Student: The target is a DUF3224 domain-containing protein from Micromonosporaceae, possibly one domain of a longer chain. Its sequence is: MTERATGTFTTAFEPLTSDDETIGRMRVRKTISGDLTGSGVAEMMSVGTAVEGSAGYVAIDRITGTLGGRQGSFVLQHFGLMARGQGTLTVSVVPDSGTGELTGLTGFFDIVNENGVHTYTFDYELS
The binder is a nanobody, and the starting design reads: EVQLVESGGGLVQAGGSLRLSCVASGIKFDRFNMAWYRQPPGNERDWVATILGLDTYYADSVKGRFTVSRDNAKNTLYLQMNSLEPEDTATYYCWDASKNIWGQGTLVTVSS
How does it sit on the target?

Tutor: Residues are numbered sequentially along each chain, not by an antibody scheme. Bear in mind that the structures and the binding verdicts alike are computed; no experiment stands behind either. In the model, the binder's Trp47, Thr50, Leu52 and Tyr57 gather around the target's Phe13, with Tyr57 also reaching Thr11 and His118. Binder Tyr37, Trp95 and Trp102 lie against target Pro15. In CDR1, Phe32 covers Ser46, Ala55 and Tyr57 of the target, Asn33 hydrogen-bonds to Ser46, and Arg31 forms a salt bridge with Glu52. In CDR2, Asp55 hydrogen-bonds to Asn113. In CDR3, the backbones of Ser98 and Lys99 pair with those of target Thr22 and Glu21. This design is the first parent.

Student: Take Phe32Val/Tyr57Arg. Phe32 covers Ser46, Ala55 and Tyr57, while binder Tyr57 lies on Thr11, Phe13 and His118. Is this pair likely to strengthen binding?

Tutor: No, it probably weakens it greatly, so the parent stays. The mutant has no reliably predicted placement on the target, which leaves no new contacts to read. A plausible reason is that both aromatic rings are gone, one of them replaced by a charged chain facing Phe13.

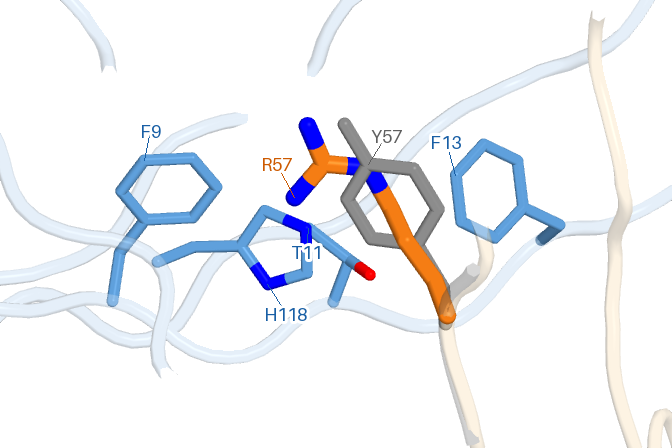
Tyr57Arg laid onto the parent's pose, with the old side chain in gray, the new one in orange, and target Phe9, Thr11, Phe13 and His118 in blue. In every panel, a dashed line is a polar contact in that particular model; the text counts only contacts that most of the models share.

Student: Next is Arg31Phe/Thr56Ile. Arg31 has its salt bridge with Glu52, and Thr56 uses its backbone to hydrogen-bond to His118. Is this mutant a stronger binder than the parent?

Tutor: Yes, much stronger by prediction, and it becomes the new parent. The direct contacts don't explain why: Phe31 has no lasting contact with the target, and Ile56 only grazes Asn113 and His118. Nearby, Phe32 now also meets Gly56, and Leu52 reaches target Tyr57, while binder Asn72 lets go of Glu52. Perhaps the greasier side chains help indirectly, but the two mutations can't be told apart.

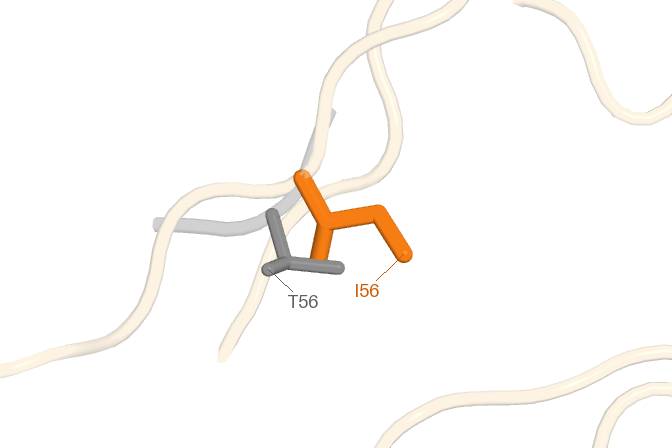
Thr56Ile, with no target residue close enough to be drawn.

Student: Now Ile56Val/Ser98Asp. Ile56 sits at the fringe of Asn113 and His118, and Ser98 lightly touches Thr22, Ser46, Val47 and Gly48. Predict the consequence for target engagement.

Tutor: Probably much weaker engagement; the parent is kept. Asp98 does gain a hydrogen bond to Ser46 and rests on Val47 and Gly48, but Asn33 loses its packing on Met26 and Ser46. Val56 stays at the same fringe. One inference is that a negative charge sits poorly against Val47, and that the new hydrogen bond doesn't pay for it.

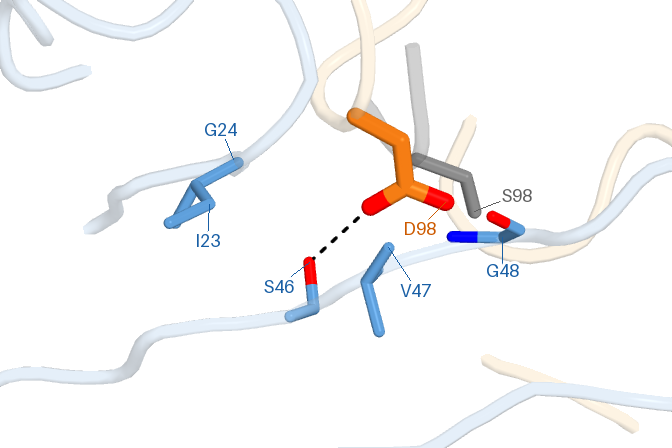
Ser98Asp beside target Ile23, Gly24, Ser46, Val47 and Gly48.

Student: What about Thr50Pro/Leu54Ile? Thr50 rests on Phe13 and Leu54 on Met82. Is complex formation favoured or disfavoured?

Tutor: Strongly disfavoured, according to the prediction, so the parent is unchanged. The model can't settle on a docked arrangement, and neither new residue has contacts to report. Proline restricts the backbone, which may disturb CDR2, whereas leucine to isoleucine is a milder change. That makes proline the likelier culprit, though not a proven one.

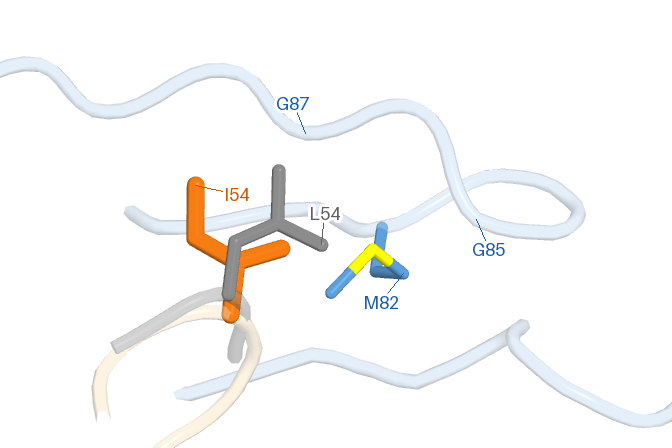
Leu54Ile, with target Met82, Gly85 and Gly87.

Student: Consider Lys28His/Ile56Asn. Lys28 lies along Glu52, and Ile56 still hovers near Asn113 and His118. Is that likely to strengthen binding?

Tutor: No, the predicted binding drops sharply, and the parent holds. His28 keeps no stable contact with the target, Asn56 remains near the same two residues, and Asn33 again loses Met26 and Ser46. Losing lysine's positive charge beside Glu52 may hurt, as may putting a polar group in place of Ile56.

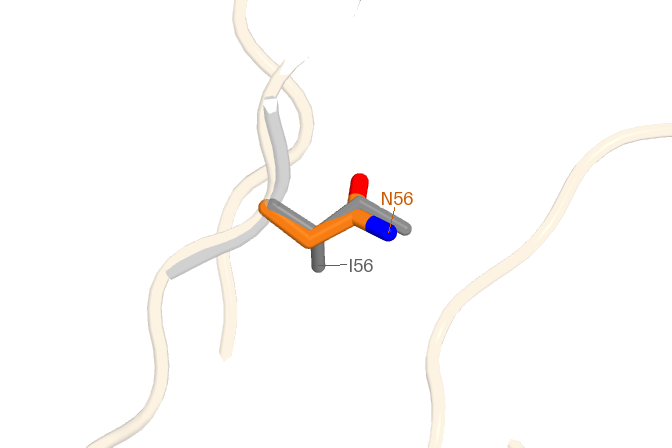
Ile56Asn, with no target residue close enough to be drawn.

Student: Then Ser98Ile/Asn100Thr. Ser98 has its light contacts with Thr22, Ser46, Val47 and Gly48, and Asn100 skims Ser18, Glu21 and Ile23. Is this a stronger binder than the parent?

Tutor: No, far weaker by prediction, and the parent remains. Yet there is more packing: Ile98 presses on Thr22, Val47 and Gly48, Thr100 moves to Thr17, Phe32 gains Ser46 and Asn72 regains Glu52. Asn33 gives up Ser46. A bulkier side chain at 98 may crowd a tight spot, though Asn100Thr could share the blame.

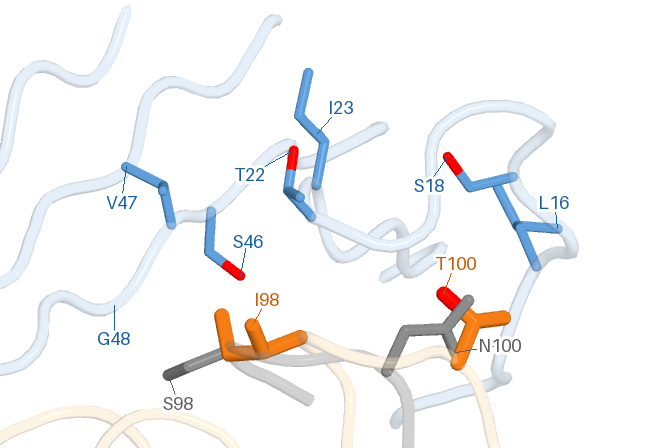
Ser98Ile and Asn100Thr near target Leu16, Ser18, Thr22, Ile23, Ser46, Val47 and Gly48.

Student: Try Tyr57Ile/Ala97Thr. Binder Tyr57 lies on Thr11, Phe13 and His118, and the backbone of Ala97 pairs with that of Gly24. What is the consequence for engagement?

Tutor: Probably much weaker engagement, leaving the parent in place. No trustworthy pose comes out, so the new contacts are unknown. Isoleucine is greasy but has no aromatic ring to lay on Phe13 and His118, which may matter. What Ala97Thr contributes can't be separated.

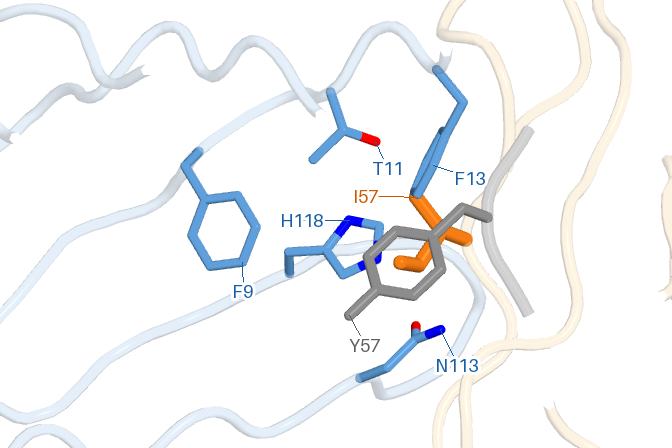
Tyr57Ile, with target Phe9, Thr11, Phe13, Asn113 and His118.

Student: Next, Phe32Ile/Ser98Leu. In this parent Phe32 covers Ala55, Gly56, Tyr57 and Met82, and Ser98 lightly touches Thr22, Ser46, Val47 and Gly48. Is complex formation favoured?

Tutor: No, it is predicted to be heavily disfavoured, and the parent carries on. Ile32 keeps Met82 and finds Gly53 but loses Ala55, Gly56 and Tyr57. Leu98 packs on Ser46, Val47, Gly48 and Ala55. Asn33 loses Met26 and Ser46, and Leu52 loses target Tyr57. The smaller, ringless Ile32 probably covers this patch less well, and the extra bulk at 98 doesn't make up for it.

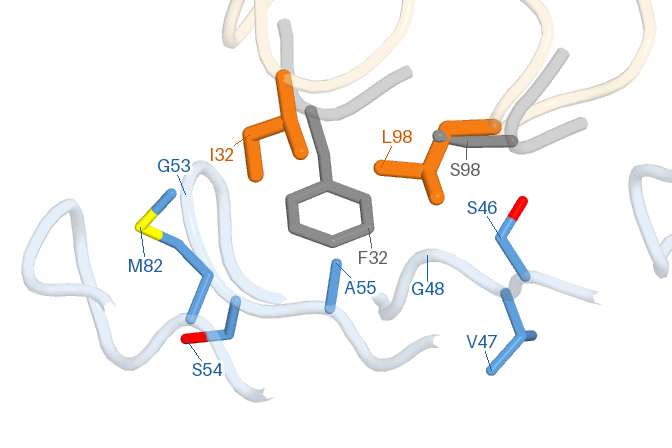
Phe32Ile and Ser98Leu, with target Ser46, Val47, Gly48, Gly53, Ser54, Ala55 and Met82.

Student: Now Asn33Val/Ala97Val. Asn33 packs on Met26 and hydrogen-bonds to Ser46; Ala97 makes its backbone pairing with Gly24. Is that likely to strengthen binding?

Tutor: Yes, likely, by a clear margin, and this mutant becomes the parent. Val33 gives up the hydrogen bond and only brushes Met26, Met44 and Ser46, while Val97 packs on Gly24 and Met26. Elsewhere, Phe32 adds Leu81, binder Tyr57 adds Phe9, and Asn100 hydrogen-bonds to the backbone of Glu21; Asn72 loses its hydrogen bond to Glu52. Nonpolar valines plausibly suit the neighbourhood of the methionines, but the gain belongs to the pair.

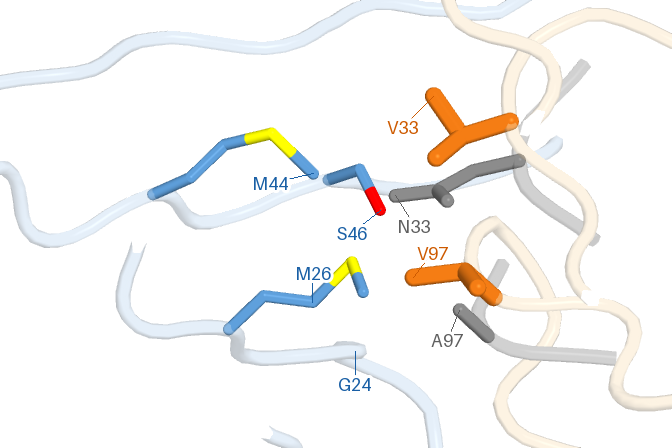
Asn33Val and Ala97Val, with target Gly24, Met26, Met44 and Ser46.

Student: Take Asp55Glu/Tyr57Phe. Asp55 now hydrogen-bonds to and packs on both Asn113 and His118, and binder Tyr57 covers Phe9, Thr11, Phe13 and His118. Is this a stronger binder than the parent?

Tutor: No, weaker by prediction, though not drastically, so the parent stays. Glu55 keeps both hydrogen bonds but not the close packing, and Phe57 touches everything Tyr57 did. The contacts explain little here. The longer acid or the missing hydroxyl could be responsible.

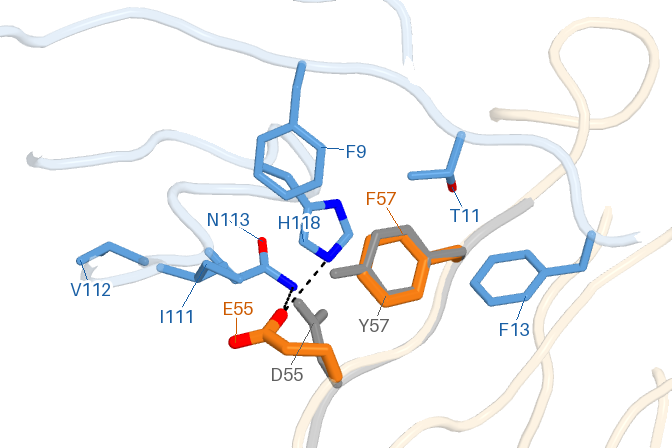
Asp55Glu and Tyr57Phe, with target Phe9, Thr11, Phe13, Ile111, Val112, Asn113 and His118.

Student: What of Phe29Leu/Asp30His? Phe29 has no lasting contact, and Asp30 rests on Gly53. Predict the effect on engagement.

Tutor: Probably no real change, and the parent is retained. Leu29 just brushes Glu52, and His30 shifts to Gly48 and Glu52. Ser98 gains a hydrogen bond to Ser46, while Lys99 packs on Gly48 and hydrogen-bonds to the backbone of Thr49. These additions buy no predicted advantage, perhaps because this edge of the interface counts for little.

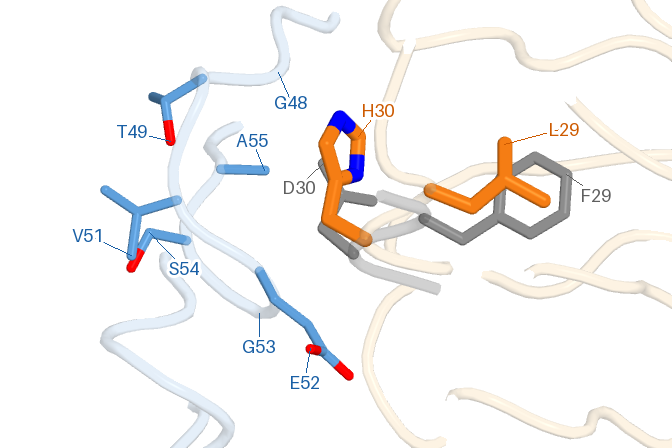
Phe29Leu and Asp30His, with target Gly48, Thr49, Val51, Glu52, Gly53, Ser54 and Ala55.

Student: Then Asp55Gly/Ser98Tyr. Asp55 holds Asn113 and His118, and the backbone of Ser98 now pairs with that of Gly48. Is complex formation favoured or disfavoured?

Tutor: Strongly disfavoured in the prediction; the parent survives. The mutant can't be placed with any confidence. Glycine has no side chain with which to hold Asn113 and His118, and tyrosine is far larger than serine, so either mutation could do the damage.

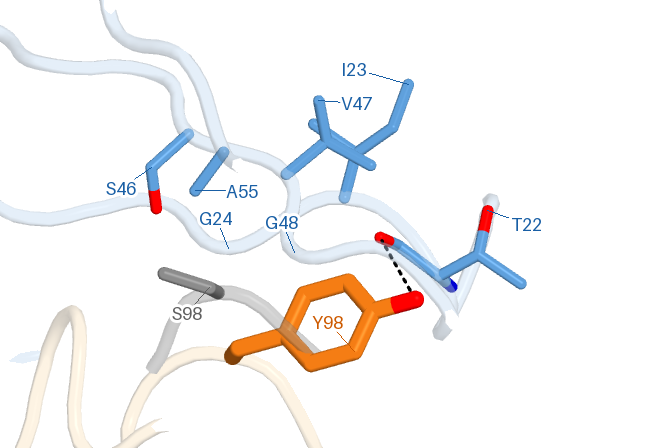
Ser98Tyr, with target Thr22, Ile23, Gly24, Ser46, Val47, Gly48 and Ala55.

Student: Consider Phe32Ser/Asp55Leu. Phe32 covers Ala55, Gly56, Tyr57, Leu81 and Met82, and Asp55 again holds Asn113 and His118. Is that likely to strengthen binding?

Tutor: No, it probably weakens it severely, and the parent stands. Once more the modelled pose is too uncertain to interpret. Serine is too small and polar to replace the phenylalanine ring, and leucine can't hydrogen-bond through its side chain as Asp55 does. Both losses are plausible causes.

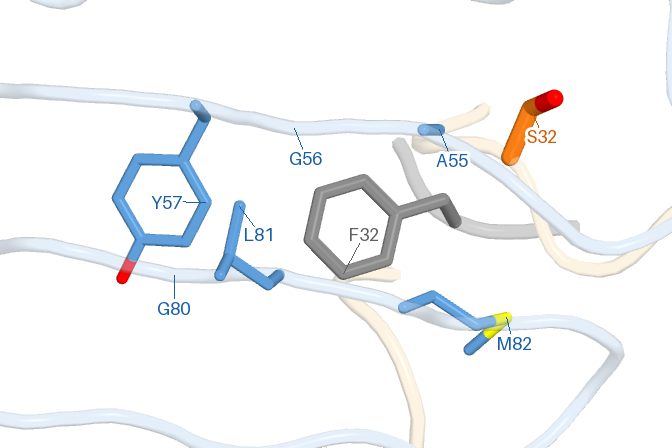
Phe32Ser laid onto the parent's pose, with target Ala55, Gly56, Tyr57, Gly80, Leu81 and Met82.

Student: Next, Leu54Ser/Lys99Arg. Leu54 has no lasting contact in this parent, and Lys99 skims Glu21, Gly48 and Thr49. Is this a stronger binder than the parent?

Tutor: No, the prediction is weaker, by a moderate step, so nothing is carried forward. Arg99 hydrogen-bonds to the backbone of Thr49, Ser98 does so to Ser46, and the backbones of Val97 and Gly24 pair. Ser54 still touches nothing steadily, but Leu52 loses Phe13. That lost greasy contact may outweigh the new polar ones.

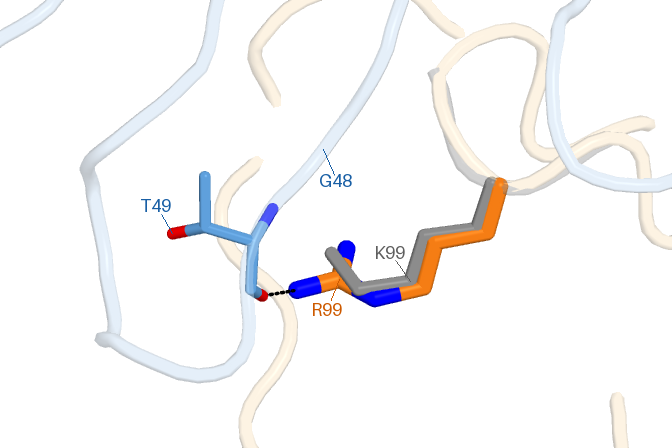
Lys99Arg, with target Gly48 and Thr49.

Student: Now Phe32Ile/Thr50Asp. Phe32 has its wide patch from Ala55 to Met82, and Thr50 rests on Phe13. What is the consequence for engagement?

Tutor: Probably much weaker engagement, with the parent kept. The prediction gives no dependable pose. Isoleucine lacks the ring, and aspartate brings a charge towards Phe13, a poor match for an aromatic surface; the two can't be weighed separately.

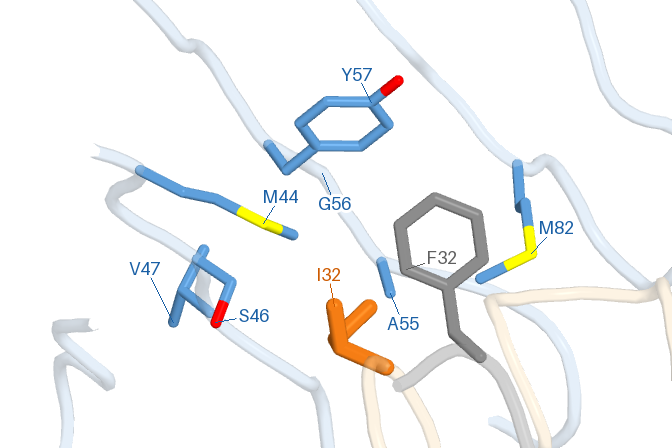
Phe32Ile, with target Met44, Ser46, Val47, Ala55, Gly56, Tyr57 and Met82.

Student: And Lys28Tyr/Asp55Gln? Lys28 lies along Glu52, and Asp55 holds Asn113 and His118. Is complex formation favoured?

Tutor: No, it is predicted to be strongly disfavoured, and the parent is untouched. Tyr28 swaps Glu52 for Ala50, while Gln55 keeps a hydrogen bond to His118 but none to Asn113. Each mutation removes a charge, and the weakening may come from either loss or both.

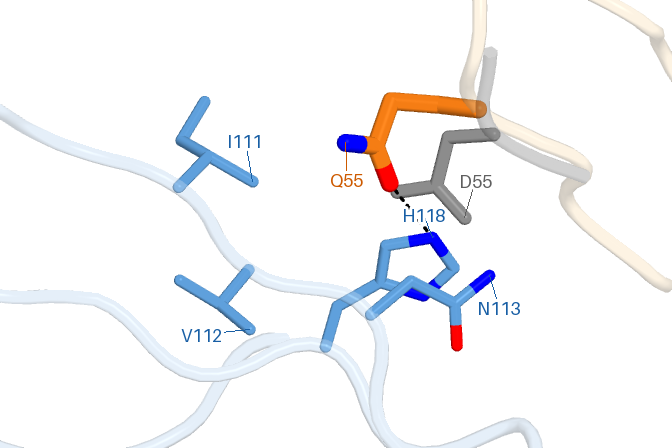
Asp55Gln, with target Ile111, Val112, Asn113 and His118.

Student: Finally, Phe32Ala/Ile56Leu. Phe32 covers the same wide patch, and Ile56 sits near Asn113 and His118. Is that likely to strengthen binding?

Tutor: No, predicted binding falls steeply, and the parent remains. Ala32 just grazes Ala55. Leu56 gains a hydrogen bond from its backbone to His118, but Leu52 loses Phe13, binder Tyr57 loses Phe9, and Asn100 loses its bond to the backbone of Glu21. Alanine is probably too small to cover the patch.

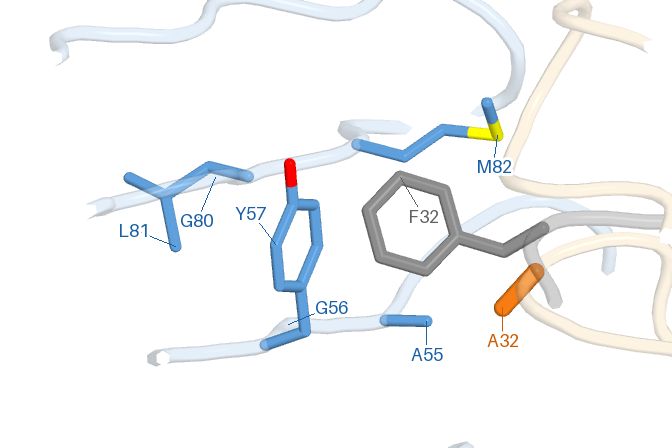
Phe32Ala, with target Ala55, Gly56, Tyr57, Gly80, Leu81 and Met82.

Student: So which design ends up best?

Tutor: The one carrying Arg31Phe, Asn33Val, Thr56Ile and Ala97Val, predicted to bind far more strongly than the start. Its sequence is: EVQLVESGGGLVQAGGSLRLSCVASGIKFDFFVMAWYRQPPGNERDWVATILGLDIYYADSVKGRFTVSRDNAKNTLYLQMNSLEPEDTATYYCWDVSKNIWGQGTLVTVSS

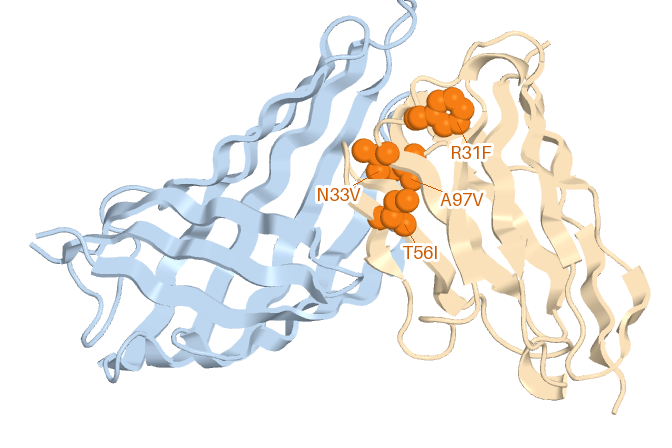
The whole final complex, with the target in pale blue, the binder in pale orange, and the side chains that differ from the start as orange spheres.

Student: What does this target want from a binder?

Tutor: The mutations came in pairs, so each lesson is a leaning, not a proof. The predictions favor an aromatic side chain at 32, over target Ala55, Gly56, Tyr57, Leu81 and Met82: valine, isoleucine, serine and alanine all appear in much weaker mutants. They also favor tyrosine at 57, against Phe9, Thr11, Phe13 and His118. Arginine and isoleucine fare badly there, and phenylalanine, tested alongside Asp55Glu, less so.

At 55, keep the short acid facing Asn113 and His118, since glutamate, glycine, leucine and glutamine all come with losses. At 50, keep threonine by Phe13 and avoid proline or a negative charge. At 28, a lysine near Glu52 looks preferable to histidine or tyrosine. At 98, stay with serine, because aspartate, isoleucine, leucine and tyrosine all accompany large drops, even where they add contacts.

Valines at 33 and 97 are favored as a pair near Met26, as are Phe31 and Ile56, though for reasons the contacts leave unclear. Positions 29 and 30 seem tolerant. Trp47, Leu52 and Trp95 also carry greasy contacts and were never varied, so keeping them is the cautious choice. Above all, don't count contacts alone: several mutants gain some and are still predicted to bind worse.